Biochemist: Our target is a four-helix bundle protein from Pseudomonadota, possibly one domain of a longer chain. The binder is an antibody Fv.

Target sequence: MTQKIRDHKDLEVWKKGKTLVKEIYLITAQFPPTEKYNLSSQMQRAAISIPANIAEGYMRASRKEYLQFLAIASGSASELETLIIIAAELGFIKPAQTIILSKTADDLRRMLFGLRQKLAQTPKPNTQNPIAA

Starting heavy and light chains: VH: EVQLQESGPSLVKPSQTLSLTCSVTGDSFSSGQISWIRKFPGNKLEYMGYIALNGRKDYHPSLKSRISITRDTSKNQYYLQLNSVTTEDTATYYCASELGDVWGAGTTVTVSS VL: DIVLTQSPATLSVTPGDSVSLSCRASQSVDEFLHWYQQKSHESPRLLIKYADRLLSGIPSRFSGSGSGTDFTLSINSVETEDFGMYFCQQAYEDIFTFGGGTKLEIK

Predicted structure:
Amino acid sequence: MTQKIRDHKDLEVWKKGKTLVKEIYLITAQFPPTEKYNLSSQMQRAAISIPANIAEGYMRASRKEYLQFLAIASGSASELETLIIIAAELGFIKPAQTIILSKTADDLRRMLFGLRQKLAQTPKPNTQNPIAA
Amino acid sequence: EVQLQESGPSLVKPSQTLSLTCSVTGDSFSSGQISWIRKFPGNKLEYMGYIALNGRKDYHPSLKSRISITRDTSKNQYYLQLNSVTTEDTATYYCASELGDVWGAGTTVTVSS
Amino acid sequence: DIVLTQSPATLSVTPGDSVSLSCRASQSVDEFLHWYQQKSHESPRLLIKYADRLLSGIPSRFSGSGSGTDFTLSINSVETEDFGMYFCQQAYEDIFTFGGGTKLEIK
């Protein structure tokens, strides 16, 4: 069941992306100070990029542009999951927390994939079939 | 591609120390965190503990007093030491990657007089 | 410690049968439940992450369901290569724990 979407803040994928940003900032605050401008910074940027690109794409008038920003958001979710795994291997995140954060990143990729597939399958405006606005 | 292989004695006497090595080949960075798991006769699995690249480690509470997991970064090897073994420590011992998607072949250790 | 109870302990079936294996947790683990397969003389193989997500390369006849405390691994139309041990593992809290396993064997 989809609710009526009037703003990017109504999108579940945006809400989940915003939550992940907070979780990443909290966990990276516990990393060694030497990582402040390295792994911590990269994880934070990748995390922020997810909801930021969803919001920017939503505001675009064309479907093609919206799809492009969602693709960027999806790439950032993949980058973030990789960085989470690297952080765990280095010992900065415990195994159970790694699994929880990785699932959230995977959830975002799956949600973004579904949204992109739905948008890519929408008929062109000149089709005779009714399309919901 | 990461490959893991356990090695060590197949027979250890009670009260001795069991020492095993996990050798990692392939991309050494992707093998930065290694877990040790054992399978008892009767097919029960026990997660023994892990060690990460920076030396962070944690152990199963029941083993904490006699287990030590260490690594040698220059050899890309990880070590399991279990002190004061009993026959109840007879098991097949595995090392595995953090993601659980790569496991060694396992090595069977019998603790017997 | 989170205790995982698998049932049945042994399941004897003919190739082509469909089966379901149960894993019950002593407390909620949300979706953080993984399934492993171990065939004779092999290492455990991860089949399913997060209760219901098949790993790449795992046949689509495998599926998982459940959340919280009750989880199911289903095999639609068992093939001869599927016989062996199946374990569930909680990944909700450190230190991880495994269920006692279900042996899937040929009837």

Where does the antibody sit?

Structural biologist: On target residues Ala88 to Arg110, which are helical except for a loop around Gly91 to Lys94. The heavy chain covers the Ala88–Pro95 end, and the light chain runs from Pro95 towards Arg110. The surface is greasy around Pro95, Ala96 and Ile99, then charged at Lys103, Asp106, Asp107 and Arg110. Residues are numbered straight along each chain, not by an antibody scheme. Every structure and every verdict on binding here is computed; nothing has been measured.

Biochemist: The first step pairs heavy-chain Q33H, in CDR-H1, with light-chain A91I, in CDR-L3. Is heavy-chain Q33H/light-chain A91I something I'd regret ordering, binding-wise?

Structural biologist: Probably; predicted binding gets much worse, so the starting design stays the working design. Heavy-chain Gln33 only grazes target Ala88, Glu89 and Pro95, while His33 packs against Ala88 and Pro95. Light-chain Ile91 keeps Ala91's contact with Ile99. Elsewhere, the backbone hydrogen bonds from heavy-chain Leu53 to Glu89 and Asn54 to Leu90 disappear, which may outweigh the histidine's gains.

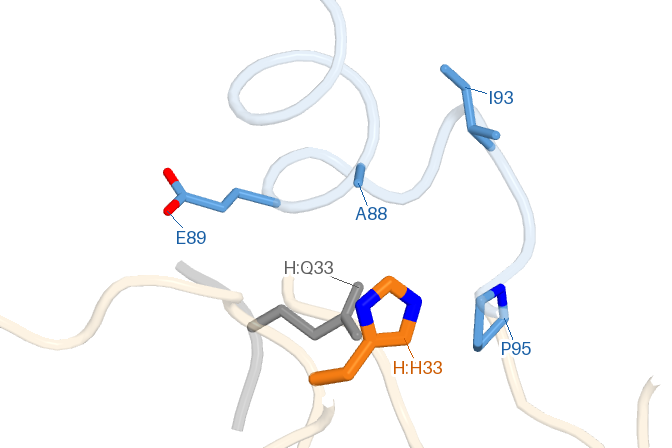
Heavy-chain Q33H beside target Ala88, Glu89, Ile93 and Pro95, with the old side chain gray, the new one orange and target residues blue. In every panel, a dashed line is a polar contact in that particular model; some don't hold up in repeat predictions, and the text doesn't count them.

Biochemist: Next, heavy-chain G32N/light-chain D94Q, in CDR-H1 and CDR-L3. Is this variant predicted to strengthen or weaken binding to the target?

Structural biologist: Predicted to weaken it, by a wide margin, so neither mutation is kept. Light-chain Asp94 rests on target Pro95 and Ala96, and its side chain hydrogen-bonds to Ala96's backbone. Heavy-chain Gly32 merely brushes Glu89. The variant's modelled placement is too uncertain to read new contacts. Glutamine is longer than aspartate and uncharged, so it may not replace those contacts, but the pair can't be separated.

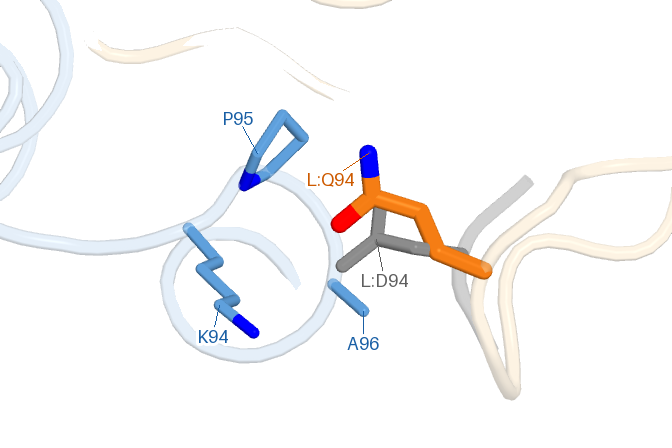
Light-chain D94Q beside target Lys94, Pro95 and Ala96.

Biochemist: Now two CDR-L3 mutations, light-chain E93D/F96N. Would you expect them to destabilise the binder–target complex?

Structural biologist: Yes, the complex is likely destabilised, and severely; the working design stands. Light-chain Phe96 packs against target Pro95, Ala96 and Ile99, whereas Glu93 has only a glancing contact with Ala96. No reliable pose emerges for the variant. Asparagine is smaller and polar, so it probably fills this greasy spot poorly. E93D keeps the charge on a shorter side chain, and its share of the loss is unknown.

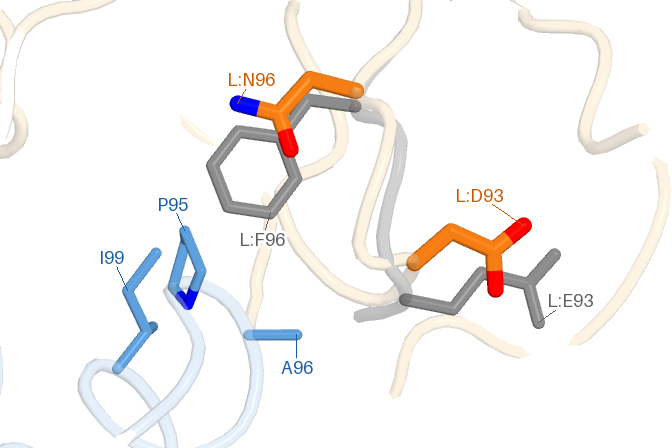
Light-chain E93D/F96N laid onto the earlier design's pose, beside target Pro95, Ala96 and Ile99.

Biochemist: Suppose heavy-chain Y50M/R56Y, both in CDR-H2, were introduced into the binder. What would happen to its predicted binding?

Structural biologist: It would probably weaken a great deal, so both mutations are dropped. Heavy-chain Tyr50 packs on target Pro95. The Arg56 side chain hydrogen-bonds to Gly91's backbone and lies against Gly91 and Lys94, despite sharing Lys94's positive charge. The model can't place the variant convincingly. Methionine gives up an aromatic ring and tyrosine may not recover arginine's hydrogen bond, though which matters more stays open.

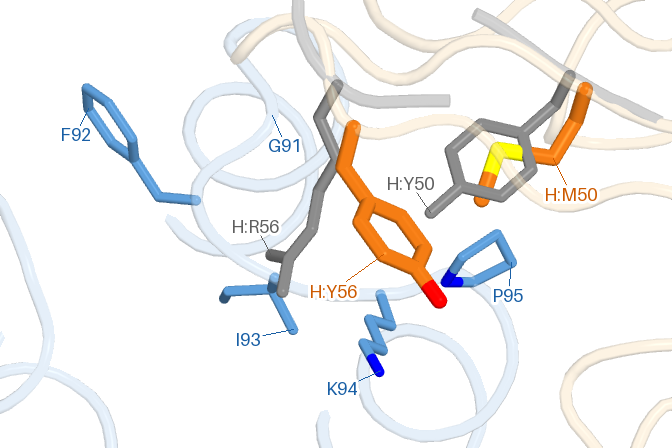
Heavy-chain Y50M/R56Y laid onto the earlier design's pose, beside target Gly91, Phe92, Ile93, Lys94 and Pro95.

Biochemist: Staying in CDR-H2, if heavy-chain L53M/R56W were adopted, would it be worth keeping for binding purposes?

Structural biologist: No, predicted binding declines sharply with it, and the working design is unchanged. Heavy-chain Leu53 packs on target Leu90, and its backbone hydrogen-bonds with Glu89's backbone. Arg56 holds the Gly91 and Lys94 contacts just described. Again, the new arrangement is too uncertain to interpret. Tryptophan is bulky and uncharged, so it may be a poor stand-in for arginine; this step alone can't clear L53M.

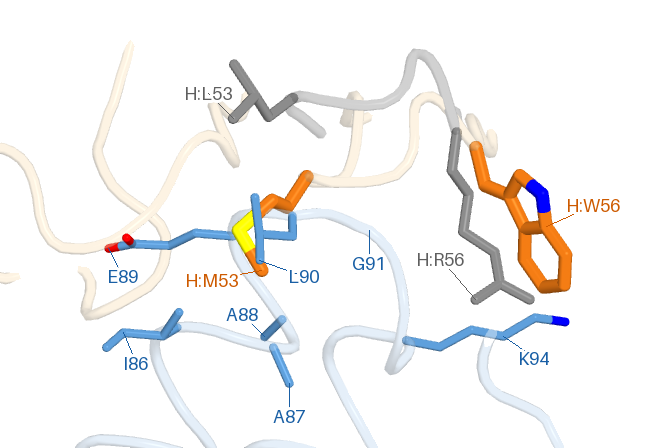
Heavy-chain L53M/R56W laid onto the earlier design's pose, beside target Ile86, Ala87, Ala88, Glu89, Leu90, Gly91 and Lys94.

Biochemist: Would I regret ordering light-chain Y50F/F96W, one mutation in CDR-L2 and one in CDR-L3, binding-wise?

Structural biologist: Probably; binding is predicted to get far worse, and neither mutation goes forward. Light-chain Tyr50 packs on target Ile99 and Lys103, and Phe96 on Pro95, Ala96 and Ile99. Both positions stay aromatic, yet the variant has no dependable pose. Y50F removes just a hydroxyl, while F96W adds bulk that may not fit. The contacts don't settle which one hurts.

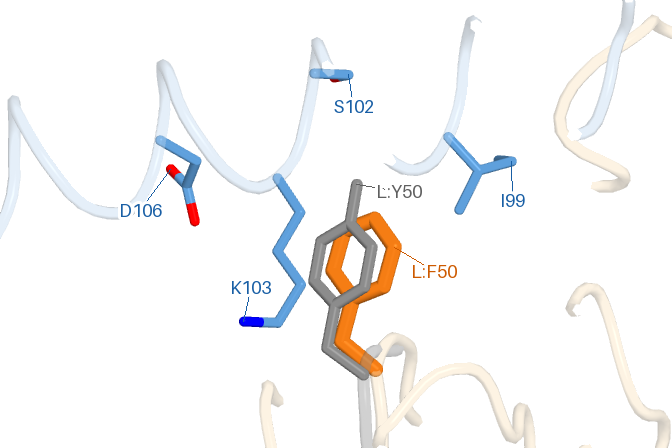
Light-chain Y50F beside target Ile99, Ser102, Lys103 and Asp106.

Biochemist: Take heavy-chain F29A, in CDR-H1, with light-chain A91V, in CDR-L3. Is the variant predicted to strengthen or weaken binding?

Structural biologist: Predicted to strengthen it, so both mutations enter the working design. Heavy-chain Phe29 packs on target Ile86, but Ala29 has no lasting contact. Light-chain Val91 still sits against Ile99, as Ala91 does, while neighbouring Phe96 loses its contact there. The contact list shrinks, so it doesn't explain the gain, and the two mutations can't be credited separately.

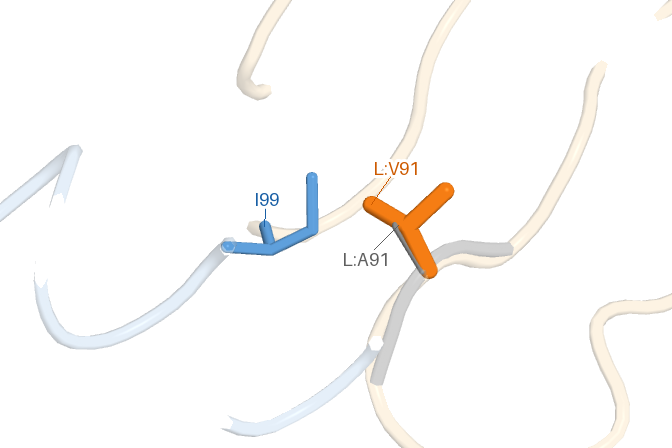
Light-chain A91V beside target Ile99.

Biochemist: From that new working design, would you expect heavy-chain Y50V/light-chain V91Y to destabilise the complex?

Structural biologist: Yes, the complex is likely destabilised, by a large amount, and the working design keeps Tyr50 and Val91. Those residues pack on target Pro95 and Ile99, respectively. The replacements can't be positioned with confidence. Valine lacks tyrosine's ring at heavy-chain 50, and tyrosine is much larger than valine at light-chain 91; either change could plausibly do the damage.

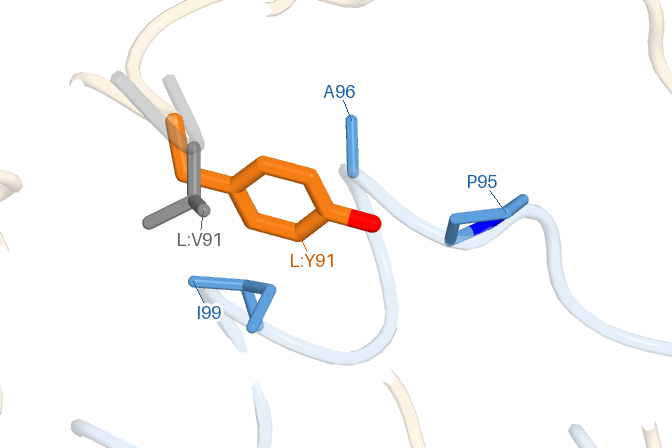
Light-chain V91Y beside target Pro95, Ala96 and Ile99.

Biochemist: Suppose heavy-chain Q33L/light-chain E93Q were introduced. What would happen to predicted binding?

Structural biologist: It would likely improve, and both mutations are carried forward. Heavy-chain Gln33 has only loose contact with target Ala88, Glu89 and Pro95; Leu33 packs on Ala88 and Glu89. Light-chain Gln93 still just skims Ala96, as Glu93 does. Heavy-chain Leu99, in CDR-H3, also gains packing on Pro95, Thr98 and Ile99. Leucine's greasy side chain plausibly suits Ala88 better than glutamine's, but E93Q may contribute too.

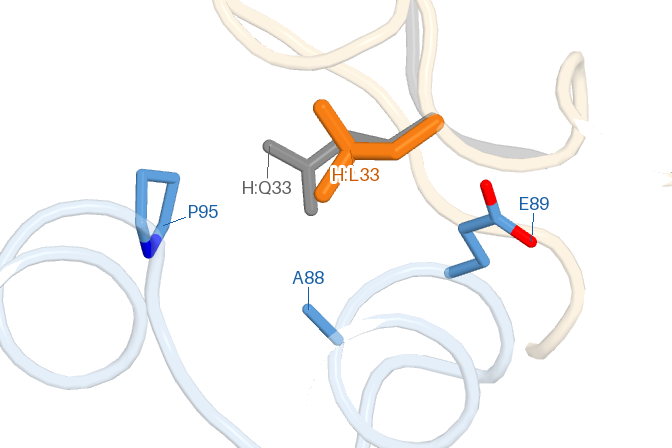
Heavy-chain Q33L beside target Ala88, Glu89 and Pro95.

Biochemist: If heavy-chain L53V/light-chain Y92M, in CDR-H2 and CDR-L3, were adopted, would it be worth keeping?

Structural biologist: Not especially; predicted binding barely changes, so the working design stays put. Heavy-chain Val53 retains Leu53's backbone hydrogen bond with target Glu89 and its packing on Glu89 and Leu90. Light-chain Met92 touches Ala96 and Ile100 as lightly as Tyr92 does. Heavy-chain Leu33 loses its packing on Ala88 and Glu89, without a clear predicted penalty.

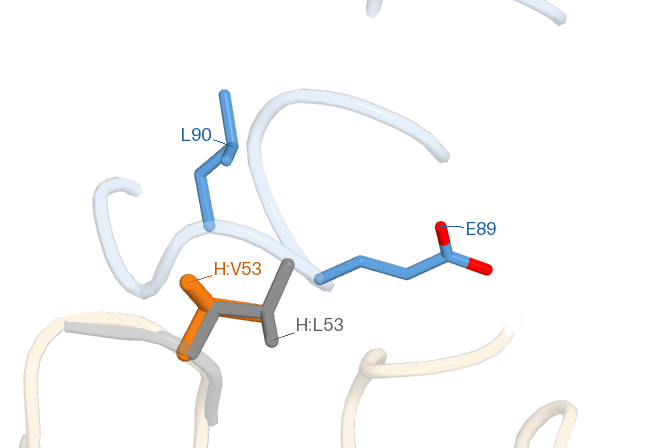
Heavy-chain L53V beside target Glu89 and Leu90.

Biochemist: Is light-chain F32Y/F96L, in CDR-L1 and CDR-L3, something I'd regret ordering?

Structural biologist: Not really; binding is predicted to be about unchanged, and the mutations aren't adopted. Light-chain Phe32 packs on target Ile99, Ile100 and Lys103; Tyr32 keeps the last two. Leu96 preserves Phe96's packing on Pro95 and Ala96, presumably because it is also greasy. Heavy-chain Asp58 gains a salt bridge with Lys94, while Leu33 loses Glu89.

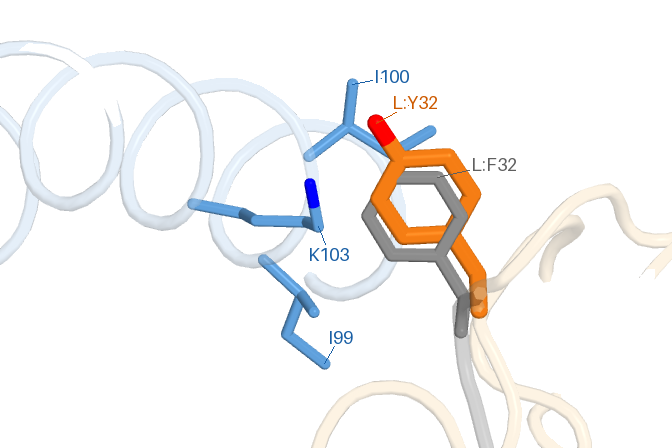
Light-chain F32Y beside target Ile99, Ile100 and Lys103.

Biochemist: And light-chain R53T/F96Q, in CDR-L2 and CDR-L3: predicted to strengthen or weaken binding?

Structural biologist: Predicted to weaken it drastically, so Arg53 and Phe96 remain. Light-chain Arg53 forms salt bridges with target Asp106 and Asp107 and packs on Lys103 and Arg110, despite their matching charge. Thr53 manages only a hydrogen bond to Arg110, since a neutral side chain can't form salt bridges. Gln96 holds no stable contact, and heavy-chain Leu33 and Leu99 lose packing as well. The damage can't be divided between the mutations.

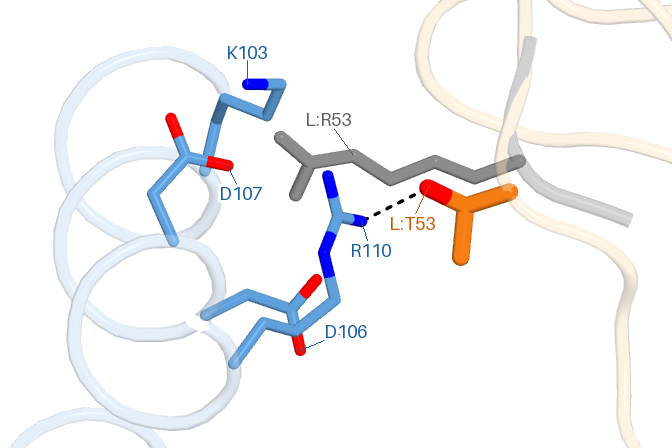
Light-chain R53T beside target Lys103, Asp106, Asp107 and Arg110.

Biochemist: Would light-chain F32K/V91A, in CDR-L1 and CDR-L3, destabilise the complex?

Structural biologist: Yes, the complex is likely destabilised, so the working design is retained. Light-chain Lys32 keeps only target Ile100 of Phe32's three partners, losing Ile99 and Lys103. Ala91 still packs on Ile99, but heavy-chain Leu33 loses Ala88 and Glu89. A charged lysine is probably a poor replacement for an aromatic ring beside isoleucines, though V91A may share the blame.

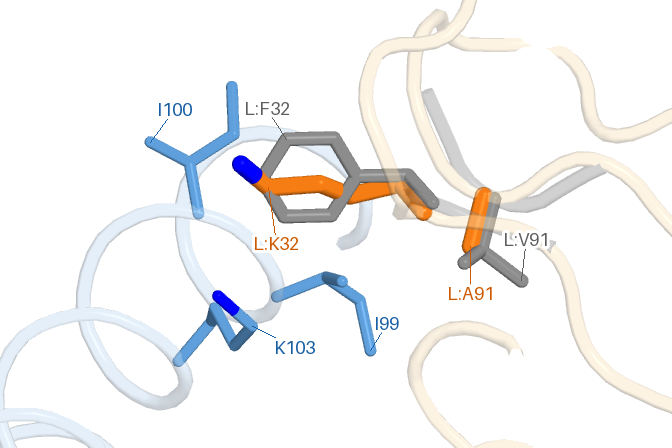
Light-chain F32K/V91A beside target Ile99, Ile100 and Lys103.

Biochemist: Suppose heavy-chain L99Y, in CDR-H3, and light-chain Y50Q, in CDR-L2, were introduced together. What then?

Structural biologist: Predicted binding would probably weaken, so neither is taken up. Heavy-chain Tyr99 keeps Leu99's packing on target Pro95, Thr98 and Ile99. Light-chain Gln50 keeps Lys103 but loses Ile99, perhaps because it is polar and has no ring. Light-chain Phe96 regains Ile99, yet heavy-chain Leu33 loses both its partners. Y50Q looks the likelier culprit, but that isn't isolated.

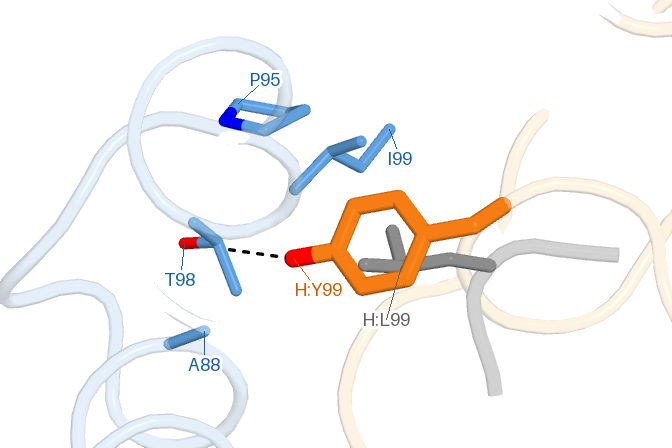
Heavy-chain L99Y beside target Ala88, Pro95, Thr98 and Ile99.

Biochemist: If heavy-chain L53M/light-chain R53K, both in second CDRs, were adopted, would it be worth keeping?

Structural biologist: Not especially; predicted binding hardly moves, and the working design stays as it is. Heavy-chain Met53 reproduces Leu53's contacts with target Glu89 and Leu90. Light-chain Lys53 keeps the salt bridge with Asp106 but not the one with Asp107, or the packing on Lys103 and Arg110. Retaining a positive charge may be what limits the loss.

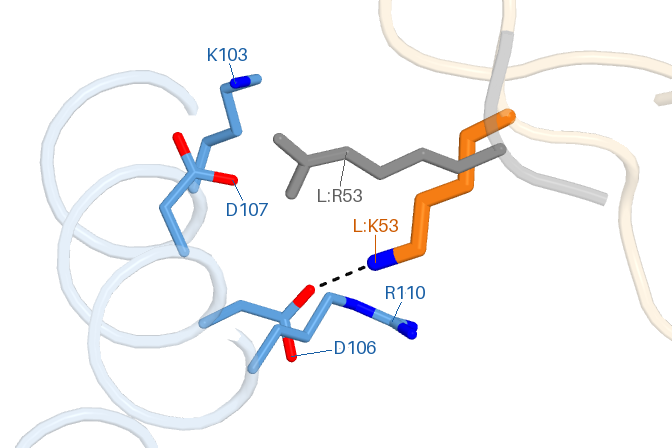
Light-chain R53K beside target Lys103, Asp106, Asp107 and Arg110.

Biochemist: So which design comes out on top?

Structural biologist: The one carrying heavy-chain F29A and Q33L with light-chain A91V and E93Q. It is predicted to bind far better than the start.

Final heavy and light chains: VH: EVQLQESGPSLVKPSQTLSLTCSVTGDSASSGLISWIRKFPGNKLEYMGYIALNGRKDYHPSLKSRISITRDTSKNQYYLQLNSVTTEDTATYYCASELGDVWGAGTTVTVSS VL: DIVLTQSPATLSVTPGDSVSLSCRASQSVDEFLHWYQQKSHESPRLLIKYADRLLSGIPSRFSGSGSGTDFTLSINSVETEDFGMYFCQQVYQDIFTFGGGTKLEIK

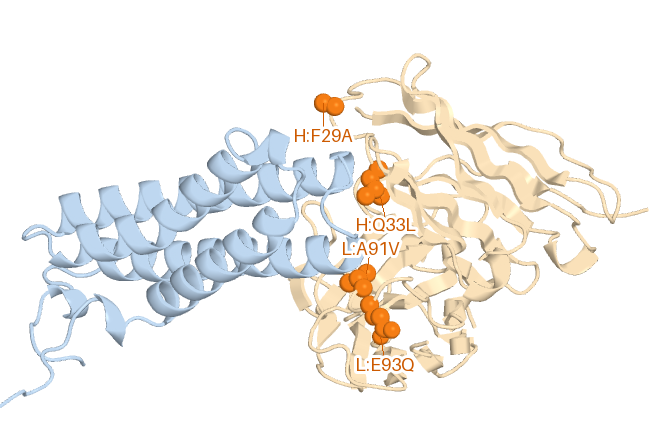
The whole final complex, with the target pale blue, the binder pale orange and the side chains that differ from the start shown as orange spheres.

Biochemist: What does this target want from a binder?

Structural biologist: The predictions favor greasy side chains over target Pro95, Ala96 and Ile99. At light-chain 96, phenylalanine or leucine serves, while variants with asparagine, glutamine or tryptophan fare badly. Light-chain 91 seems to favor a small greasy residue, with valine in the best design; the isoleucine, tyrosine and alanine variants all do worse, each alongside another mutation. Light-chain 32 appears to want an aromatic ring rather than lysine, and tyrosine is the safe choice at light-chain 50.

On the heavy chain, keep Tyr50 over Pro95 and Arg56 by the Gly91–Lys94 loop; every variant that replaces either fares far worse, though always in a pair. Position 53 tolerates leucine, valine or methionine in the later steps, which makes R56W the likelier problem in the earlier pair. Leucine at 33 is favored near Ala88, with E93Q's share unresolved.

At the charged end, light-chain 53 should stay positive to meet Asp106 and Asp107. Light-chain Asp94 is best left alone beside Ala96. Avoid polar replacements in the greasy centre, and don't judge a design by counting contacts: F29A/A91V loses some and is still predicted to improve binding.